The binder covers a patch of strands and loops, mixing hydrophobic and charged side chains, on a Rieske domain-containing protein from Ophiocordyceps. It is a helical minibinder of 85 residues.

Target sequence: MNSTNNYIEPTQQMTSRTDWFCVGKASTFENLASSNRSGTETTLAGQCKAFLIPQEGQEATECTGGSVHNQVIVFAYKGRIHAMDHSCPHSSYPLSRGTVFDIEDFGVVLSAGLTCAKHGWSFDLFSGRGDRGNYRLGLWDVDLRGDEGADKEVWVKRRKAP

Starting binder: DEDDANRTILQLLDRLERRAREADQQYAENIVNVLEELREAIRAGELTAEVLEEIRVIIAHLGSRYGIDVRRPLRDFLDAVARKQ

Co-folded model of the target and the binder:
Amino acid sequence: MNSTNNYIEPTQQMTSRTDWFCVGKASTFENLASSNRSGTETTLAGQCKAFLIPQEGQEATECTGGSVHNQVIVFAYKGRIHAMDHSCPHSSYPLSRGTVFDIEDFGVVLSAGLTCAKHGWSFDLFSGRGDRGNYRLGLWDVDLRGDEGADKEVWVKRRKAP
Amino acid sequence: DEDDANRTILQLLDRLERRAREADQQYAENIVNVLEELREAIRAGELTAEVLEEIRVIIAHLGSRYGIDVRRPLRDFLDAVARKQ
């Protein structure tokens, strides 16, 4: 028996949300990322925010607990704001406990990855492709909105699977 | 035949570069520099096994990243190189 039969169907509410919603200001995420990191890795703990995915017409609510399956995490890494499913596609473990790192080819940094803390599986932050199995990170699109020179709003939208 | 395969792969590199400049501003300069190194190797014909592996890896990665089907141009290029040797 599928355990979802014992719940209100949250996936119906989630799958109906296809528009953009705001999760805060760019400076908030940039400040959390801290400029004091050195090296090519950073732990996301305390450096990202998680949001309950709102129903249409509602504002996003930041959260610190609950089921990660209905949450998006947002963080800054090296000048770019990223958004993705909070749940690891392999193990459902919170990706906010993971580590972000540079990916290089020919000794040149071309991309970035996220390693899930549970089993050490890694995913590319731009394509979502994993290094093991056929699992793909659930990426969200990010749009920075606002006037030139202003502290921009961060808007996110669920990305269609490739 | 080899000239056609080289022209096609070079056109693919131009397409990948354009997408990198549009989508990945923070990595665009690095990507452009790597792609120029690959163009130089292709034009010079200096295509050792190591260079061919580098071409394969970079083109596959960027193709996957930008949703561009690179399989046929890459296969045709690698086949053309193999026939020359």

Nothing here is measured: the structures are computed, and each effect reflects how a model rates the predicted interface. Every swap is made in the current lead, the best binder so far.

The starting binder has no reliable placement on the target, so its residues have no known partners. What does p.Glu54Asn do in its third helix?

Prediction: Computed binding goes down. The placement stays uncertain, leaving no contacts to explain why.

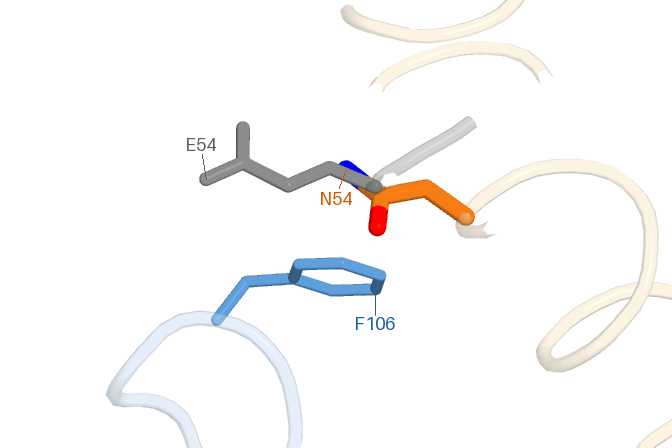
The p.Glu54Asn swap near target Phe106, with the old side chain gray, the new one orange and target residues blue. These views use one predicted model apiece and draw its polar contacts as dashes; the discussion ignores those that don't recur across predictions.

What about p.Asp24Val, which makes an acidic residue in the loop after the binder's first helix hydrophobic?

Prediction: The swap is expected to be damaging. Neither version docks convincingly, so the cause is unclear.

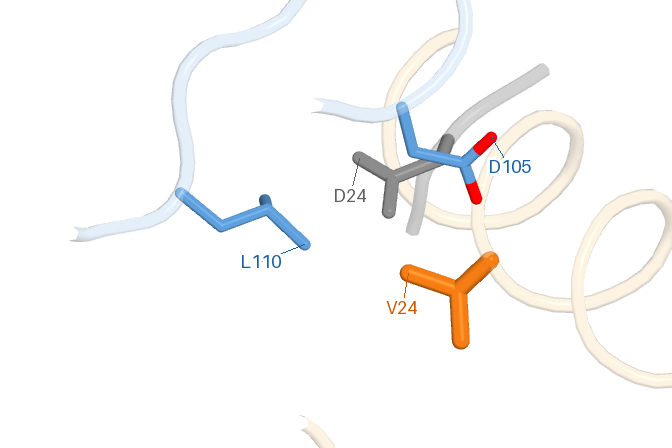
The p.Asp24Val swap with target Asp105 and Leu110, the old binder overlaid on the new pose.

How does p.Asn30Phe, an aromatic ring in the second helix, fare?

Prediction: Computed binding falls, again with no trustworthy interface to interpret.

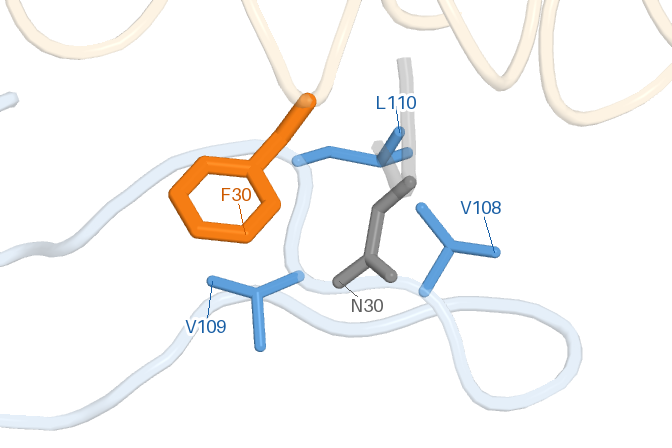
The p.Asn30Phe swap with target Val108, Val109 and Leu110.

What if binder position 54 turns hydrophobic through p.Glu54Leu?

Prediction: Leucine, like asparagine, is predicted to be damaging. Both remove a negative charge, but no dependable structure ties that to the result.

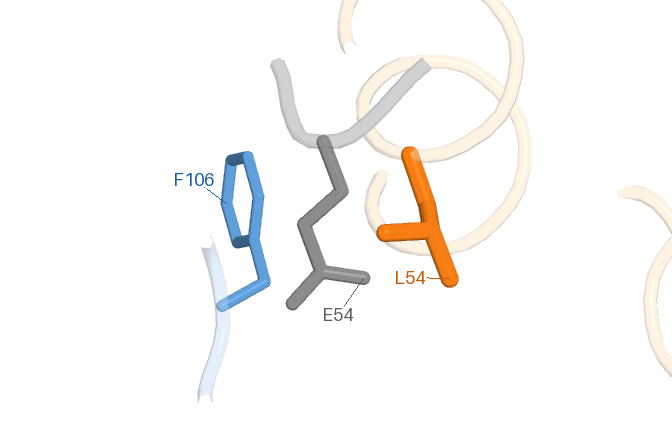
The p.Glu54Leu swap beside target Phe106.

What comes of p.Ala23Trp, which adds bulk at the end of the first helix?

Prediction: Computed binding drops. How the tryptophan would meet the target remains unresolved.

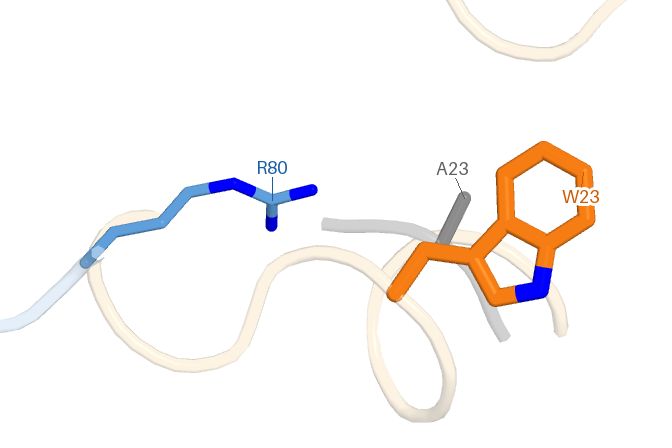
The p.Ala23Trp swap beside target Arg80.

What happens when p.Glu54Thr and p.Ser64Asp together move a negative charge along the third helix?

Prediction: The pair is predicted to be tolerated, with about the same result as the start and still no settled placement. The two effects cannot be separated, and the starting binder remains the current lead.

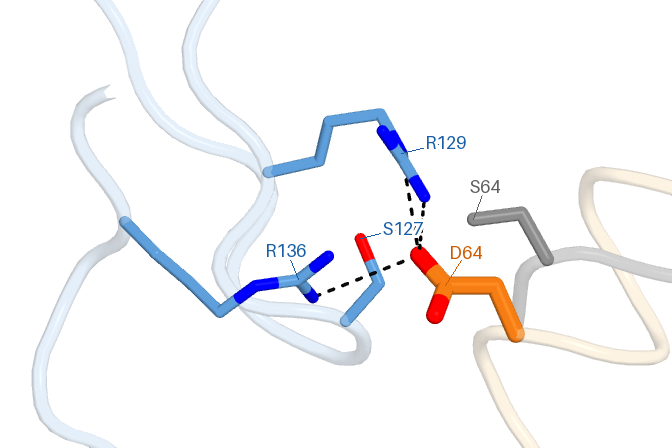
The p.Ser64Asp swap with target Ser127, Arg129 and Arg136.

And p.His61Phe, which exchanges a polar ring for a hydrophobic one in the same helix?

Prediction: Computed binding goes up, and this design becomes the current lead. The binder now takes a definite position, with its Phe61 against target Leu110. Covering that hydrophobic strand residue probably gives it an anchor.

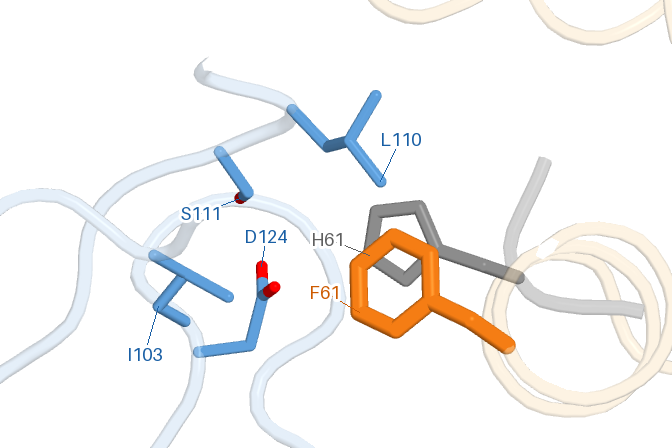
The p.His61Phe swap with target Ile103, Leu110, Ser111 and Asp124.

Binder Tyr27, in the loop, rests against target Val109, Leu110, Ser111 and Phe126. What does removing its hydroxyl with p.Tyr27Phe do?

Prediction: Computed binding is essentially unchanged, and the swap is not kept. Phenylalanine touches the same residues, suggesting that the ring does the work in this design.

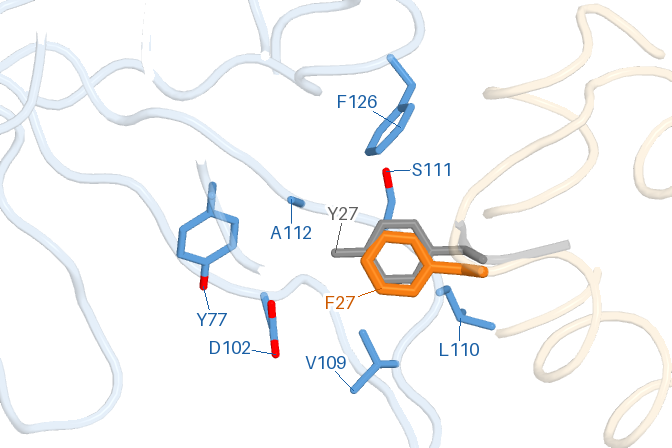
The p.Tyr27Phe swap amid target residues including Val109, Leu110, Ser111 and Phe126.

Binder Val34, in the second helix, contacts target Val108. What follows from p.Val34Asn?

Prediction: The swap is predicted to be severely damaging, and the binder loses its defined placement. A polar amide is probably a poor partner for valine, whose side chain offers no hydrogen bonds to replace those with water.

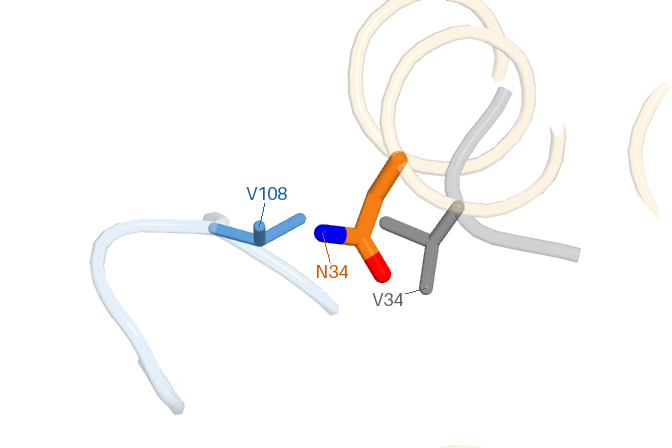
The p.Val34Asn swap beside target Val108.

Binder Glu53, in the third helix, only grazes target Phe106. How does p.Glu53Phe turn out?

Prediction: Computed binding goes down and the docking becomes uncertain. Neighboring aromatic rings can pack well, but no such pairing is established here, and the faint original contact does not explain the loss.

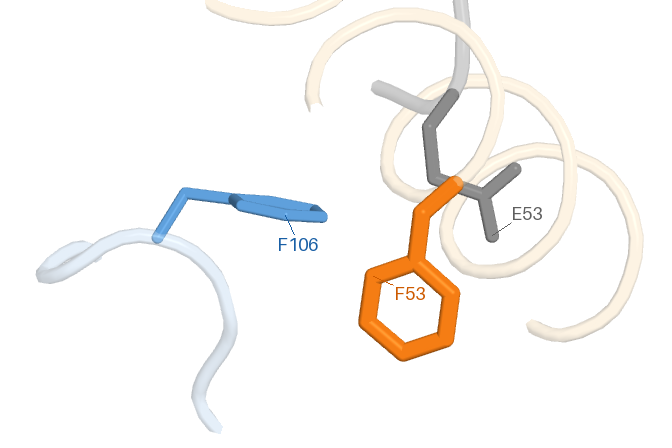
The p.Glu53Phe swap beside target Phe106.

Binder Arg65, in the third helix, hydrogen-bonds to target Ser111 and the backbone of target Leu110, and lies against target Phe126. What does p.Arg65Val do?

Prediction: It is predicted to be strongly advantageous, and joins Phe61 in the current lead. Binder Val65 touches target Asp124, and its backbone hydrogen-bonds to target Ser127. Binder Ser64 loses a hydrogen bond to target Arg129, but the binder's loop engages: its Asp24 forms a salt bridge with target Arg80, its Gln25 bonds to the backbone of target Leu110, and its Gln26 meets target Phe126. The long arginine may have been occupying space that the loop can use better.

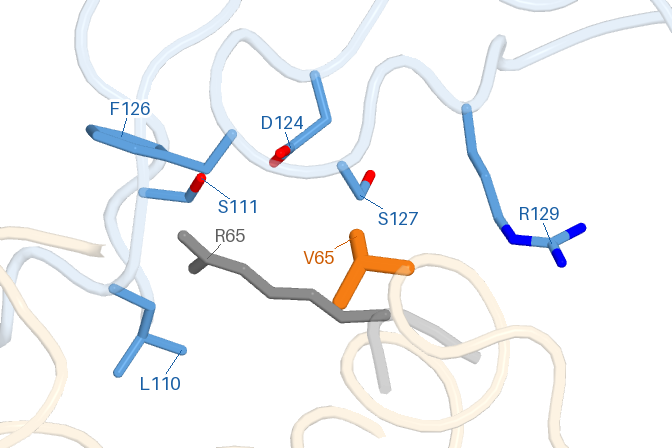
The p.Arg65Val swap with target Leu110, Ser111, Asp124, Phe126, Ser127 and Arg129.

Binder Tyr27 still touches target Val109, Leu110, Ser111 and Phe126. What does p.Tyr27Phe do in this new setting?

Prediction: This time computed binding declines, so tyrosine stays. The ring keeps its partners and adds target Ala112, so the contacts do not account for the decline. A swap tolerated in one design need not be tolerated in the next.

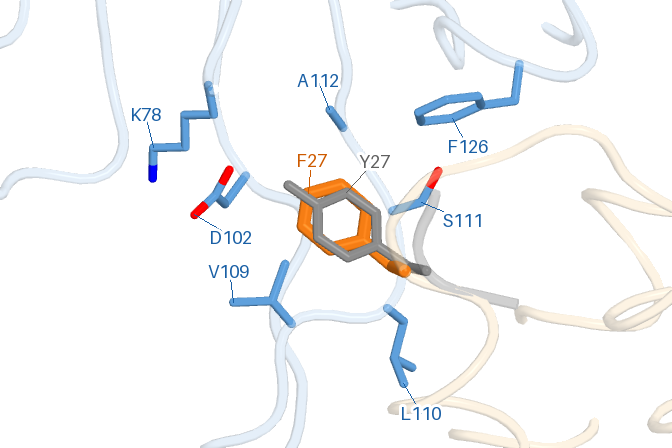
The p.Tyr27Phe swap amid target residues including Asp102, Leu110, Ala112 and Phe126.

Binder Phe61 now sits against target Ile103, Leu110 and Ser111. What if p.Phe61His restores the original residue?

Prediction: The reversal is predicted to be damaging and is set aside. Binder His61 keeps target Ile103 and hydrogen-bonds to target Asp105, but leaves target Leu110 and Ser111. Binder Tyr27 gains a hydrogen bond to target Asp102 and binder Ile58 reaches target Asp105, while binder Asp24 loses its salt bridge to target Arg80. The lost packing and salt bridge may outweigh the gains.

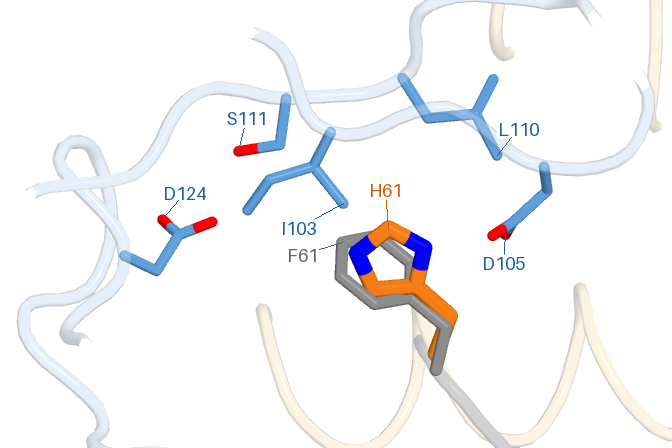
The p.Phe61His swap with target Ile103, Asp105, Leu110, Ser111 and Asp124.

In the binder's loop, Gln25 hydrogen-bonds to the backbone of target Leu110 and leans on target Phe126. What is the effect of p.Gln25Asp?

Prediction: Computed binding goes down steeply, and no reliable placement survives. Aspartate's side chain cannot donate a hydrogen bond, and its charge is probably costly to bury beside these hydrophobic residues.

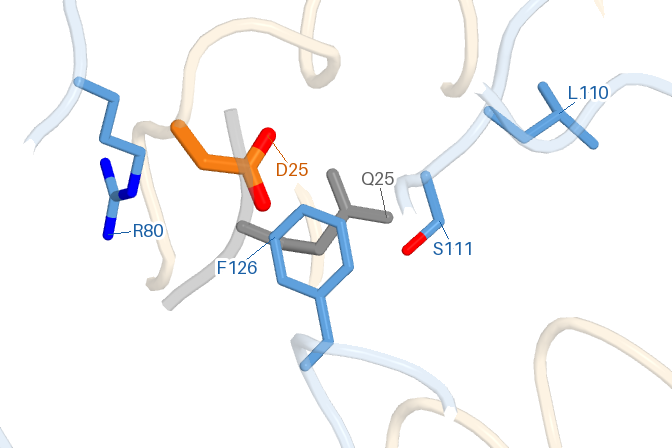
The p.Gln25Asp swap with target Arg80, Leu110, Ser111 and Phe126.

With binder Gln25 on target Leu110 and Phe126, and binder Phe61 on target Ile103, Leu110 and Ser111, what do p.Gln25Ser and p.Phe61His do together?

Prediction: Computed binding rises sharply, and both swaps enter the current lead. Binder Ser25 stays against target Phe126, while binder His61 touches target Ile103 and hydrogen-bonds to target Asp105. The backbone of binder Ala23 now bonds to target Arg80, and binder Gln26 leaves target Phe126 to touch target Lys78 and bond to the backbone of target Tyr77. Binder Asp24 loses its salt bridge, and binder Val65 its contact with target Asp124.

Since histidine alone lowers computed binding, serine makes the difference when histidine is present, perhaps because a small, neutral residue lets the loop resettle. Serine is never tried alone, so whether it needs histidine is unknown.

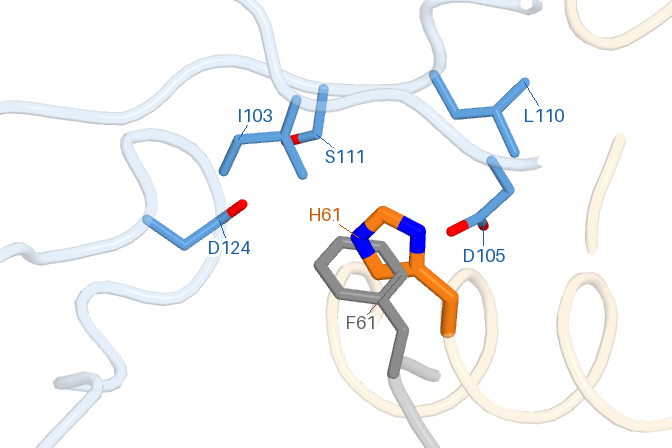
The p.Phe61His swap of the paired design, with target Ile103, Asp105, Leu110, Ser111 and Asp124.

Binder Val57, in the third helix, lies against target Asp105 and Phe106. How does p.Val57Trp fare?

Prediction: It is expected to be highly damaging, leaving the binder without a clear docking position. Tryptophan is probably too large for the space that valine fills.

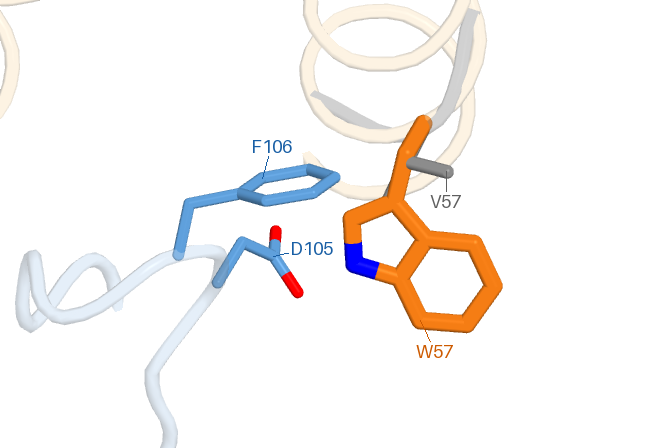
The p.Val57Trp swap with target Asp105 and Phe106, the variant overlaid on the earlier design's pose.

Binder Glu54 now contacts target Phe106. What does reversing its charge with p.Glu54Arg do?

Prediction: Computed binding falls a long way, and the current lead stands. Arginine still touches target Phe106, but distant contacts disappear: the hydrogen bonds from binder Ala23 to target Arg80 and from binder Gln26 to target His82, and the packing of binder Val65 against target Phe126. This suggests that the whole binder shifts, though the local contact does not show why.

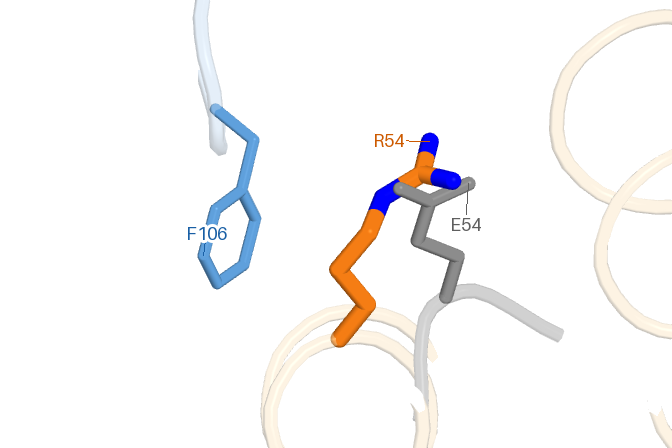
The p.Glu54Arg swap beside target Phe106.

Which design is best overall? It is the one carrying p.Gln25Ser and p.Arg65Val, with position 61 back at its original histidine. Its interface is confidently modelled, and its computed binding is far above that of the start.

Final binder: DEDDANRTILQLLDRLERRAREADSQYAENIVNVLEELREAIRAGELTAEVLEEIRVIIAHLGSVYGIDVRRPLRDFLDAVARKQ

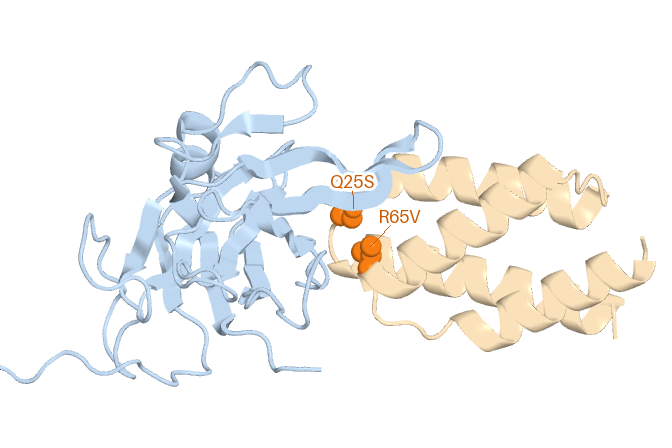
The whole final complex, with the target pale blue, the binder pale orange and the side chains that differ from the start as orange spheres.

What does this target want from a binder? The predictions favor covering its hydrophobic Phe106, Val108, Val109, Leu110 and Phe126, with hydrogen bonds around them. In the binder's loop, they favor a small, neutral Ser25 against target Phe126, and a Tyr27 that spreads over the patch and bonds to target Asp102. The backbones of binder Ala23 and Asp24 hold target Arg80, binder Gln26 bonds to target Tyr77 and His82, and binder Asn30 to the backbone of target Val109.

Along the binder's third helix, they favor Glu54, a compact Val57 and Ile58 around target Phe106, with binder Leu62 on target Leu110 and a short, hydrophobic binder Val65 on target Phe126. Binder position 61 depends on context: phenylalanine does better alongside binder Gln25, while the best design pairs Ser25 with a histidine bonded to target Asp105.

In the binder, the predictions argue against aspartate at 25, asparagine at 34, arginine at 54 or 65 and tryptophan at 57, and less strongly against phenylalanine at 53 or, once Val65 is in place, at 27.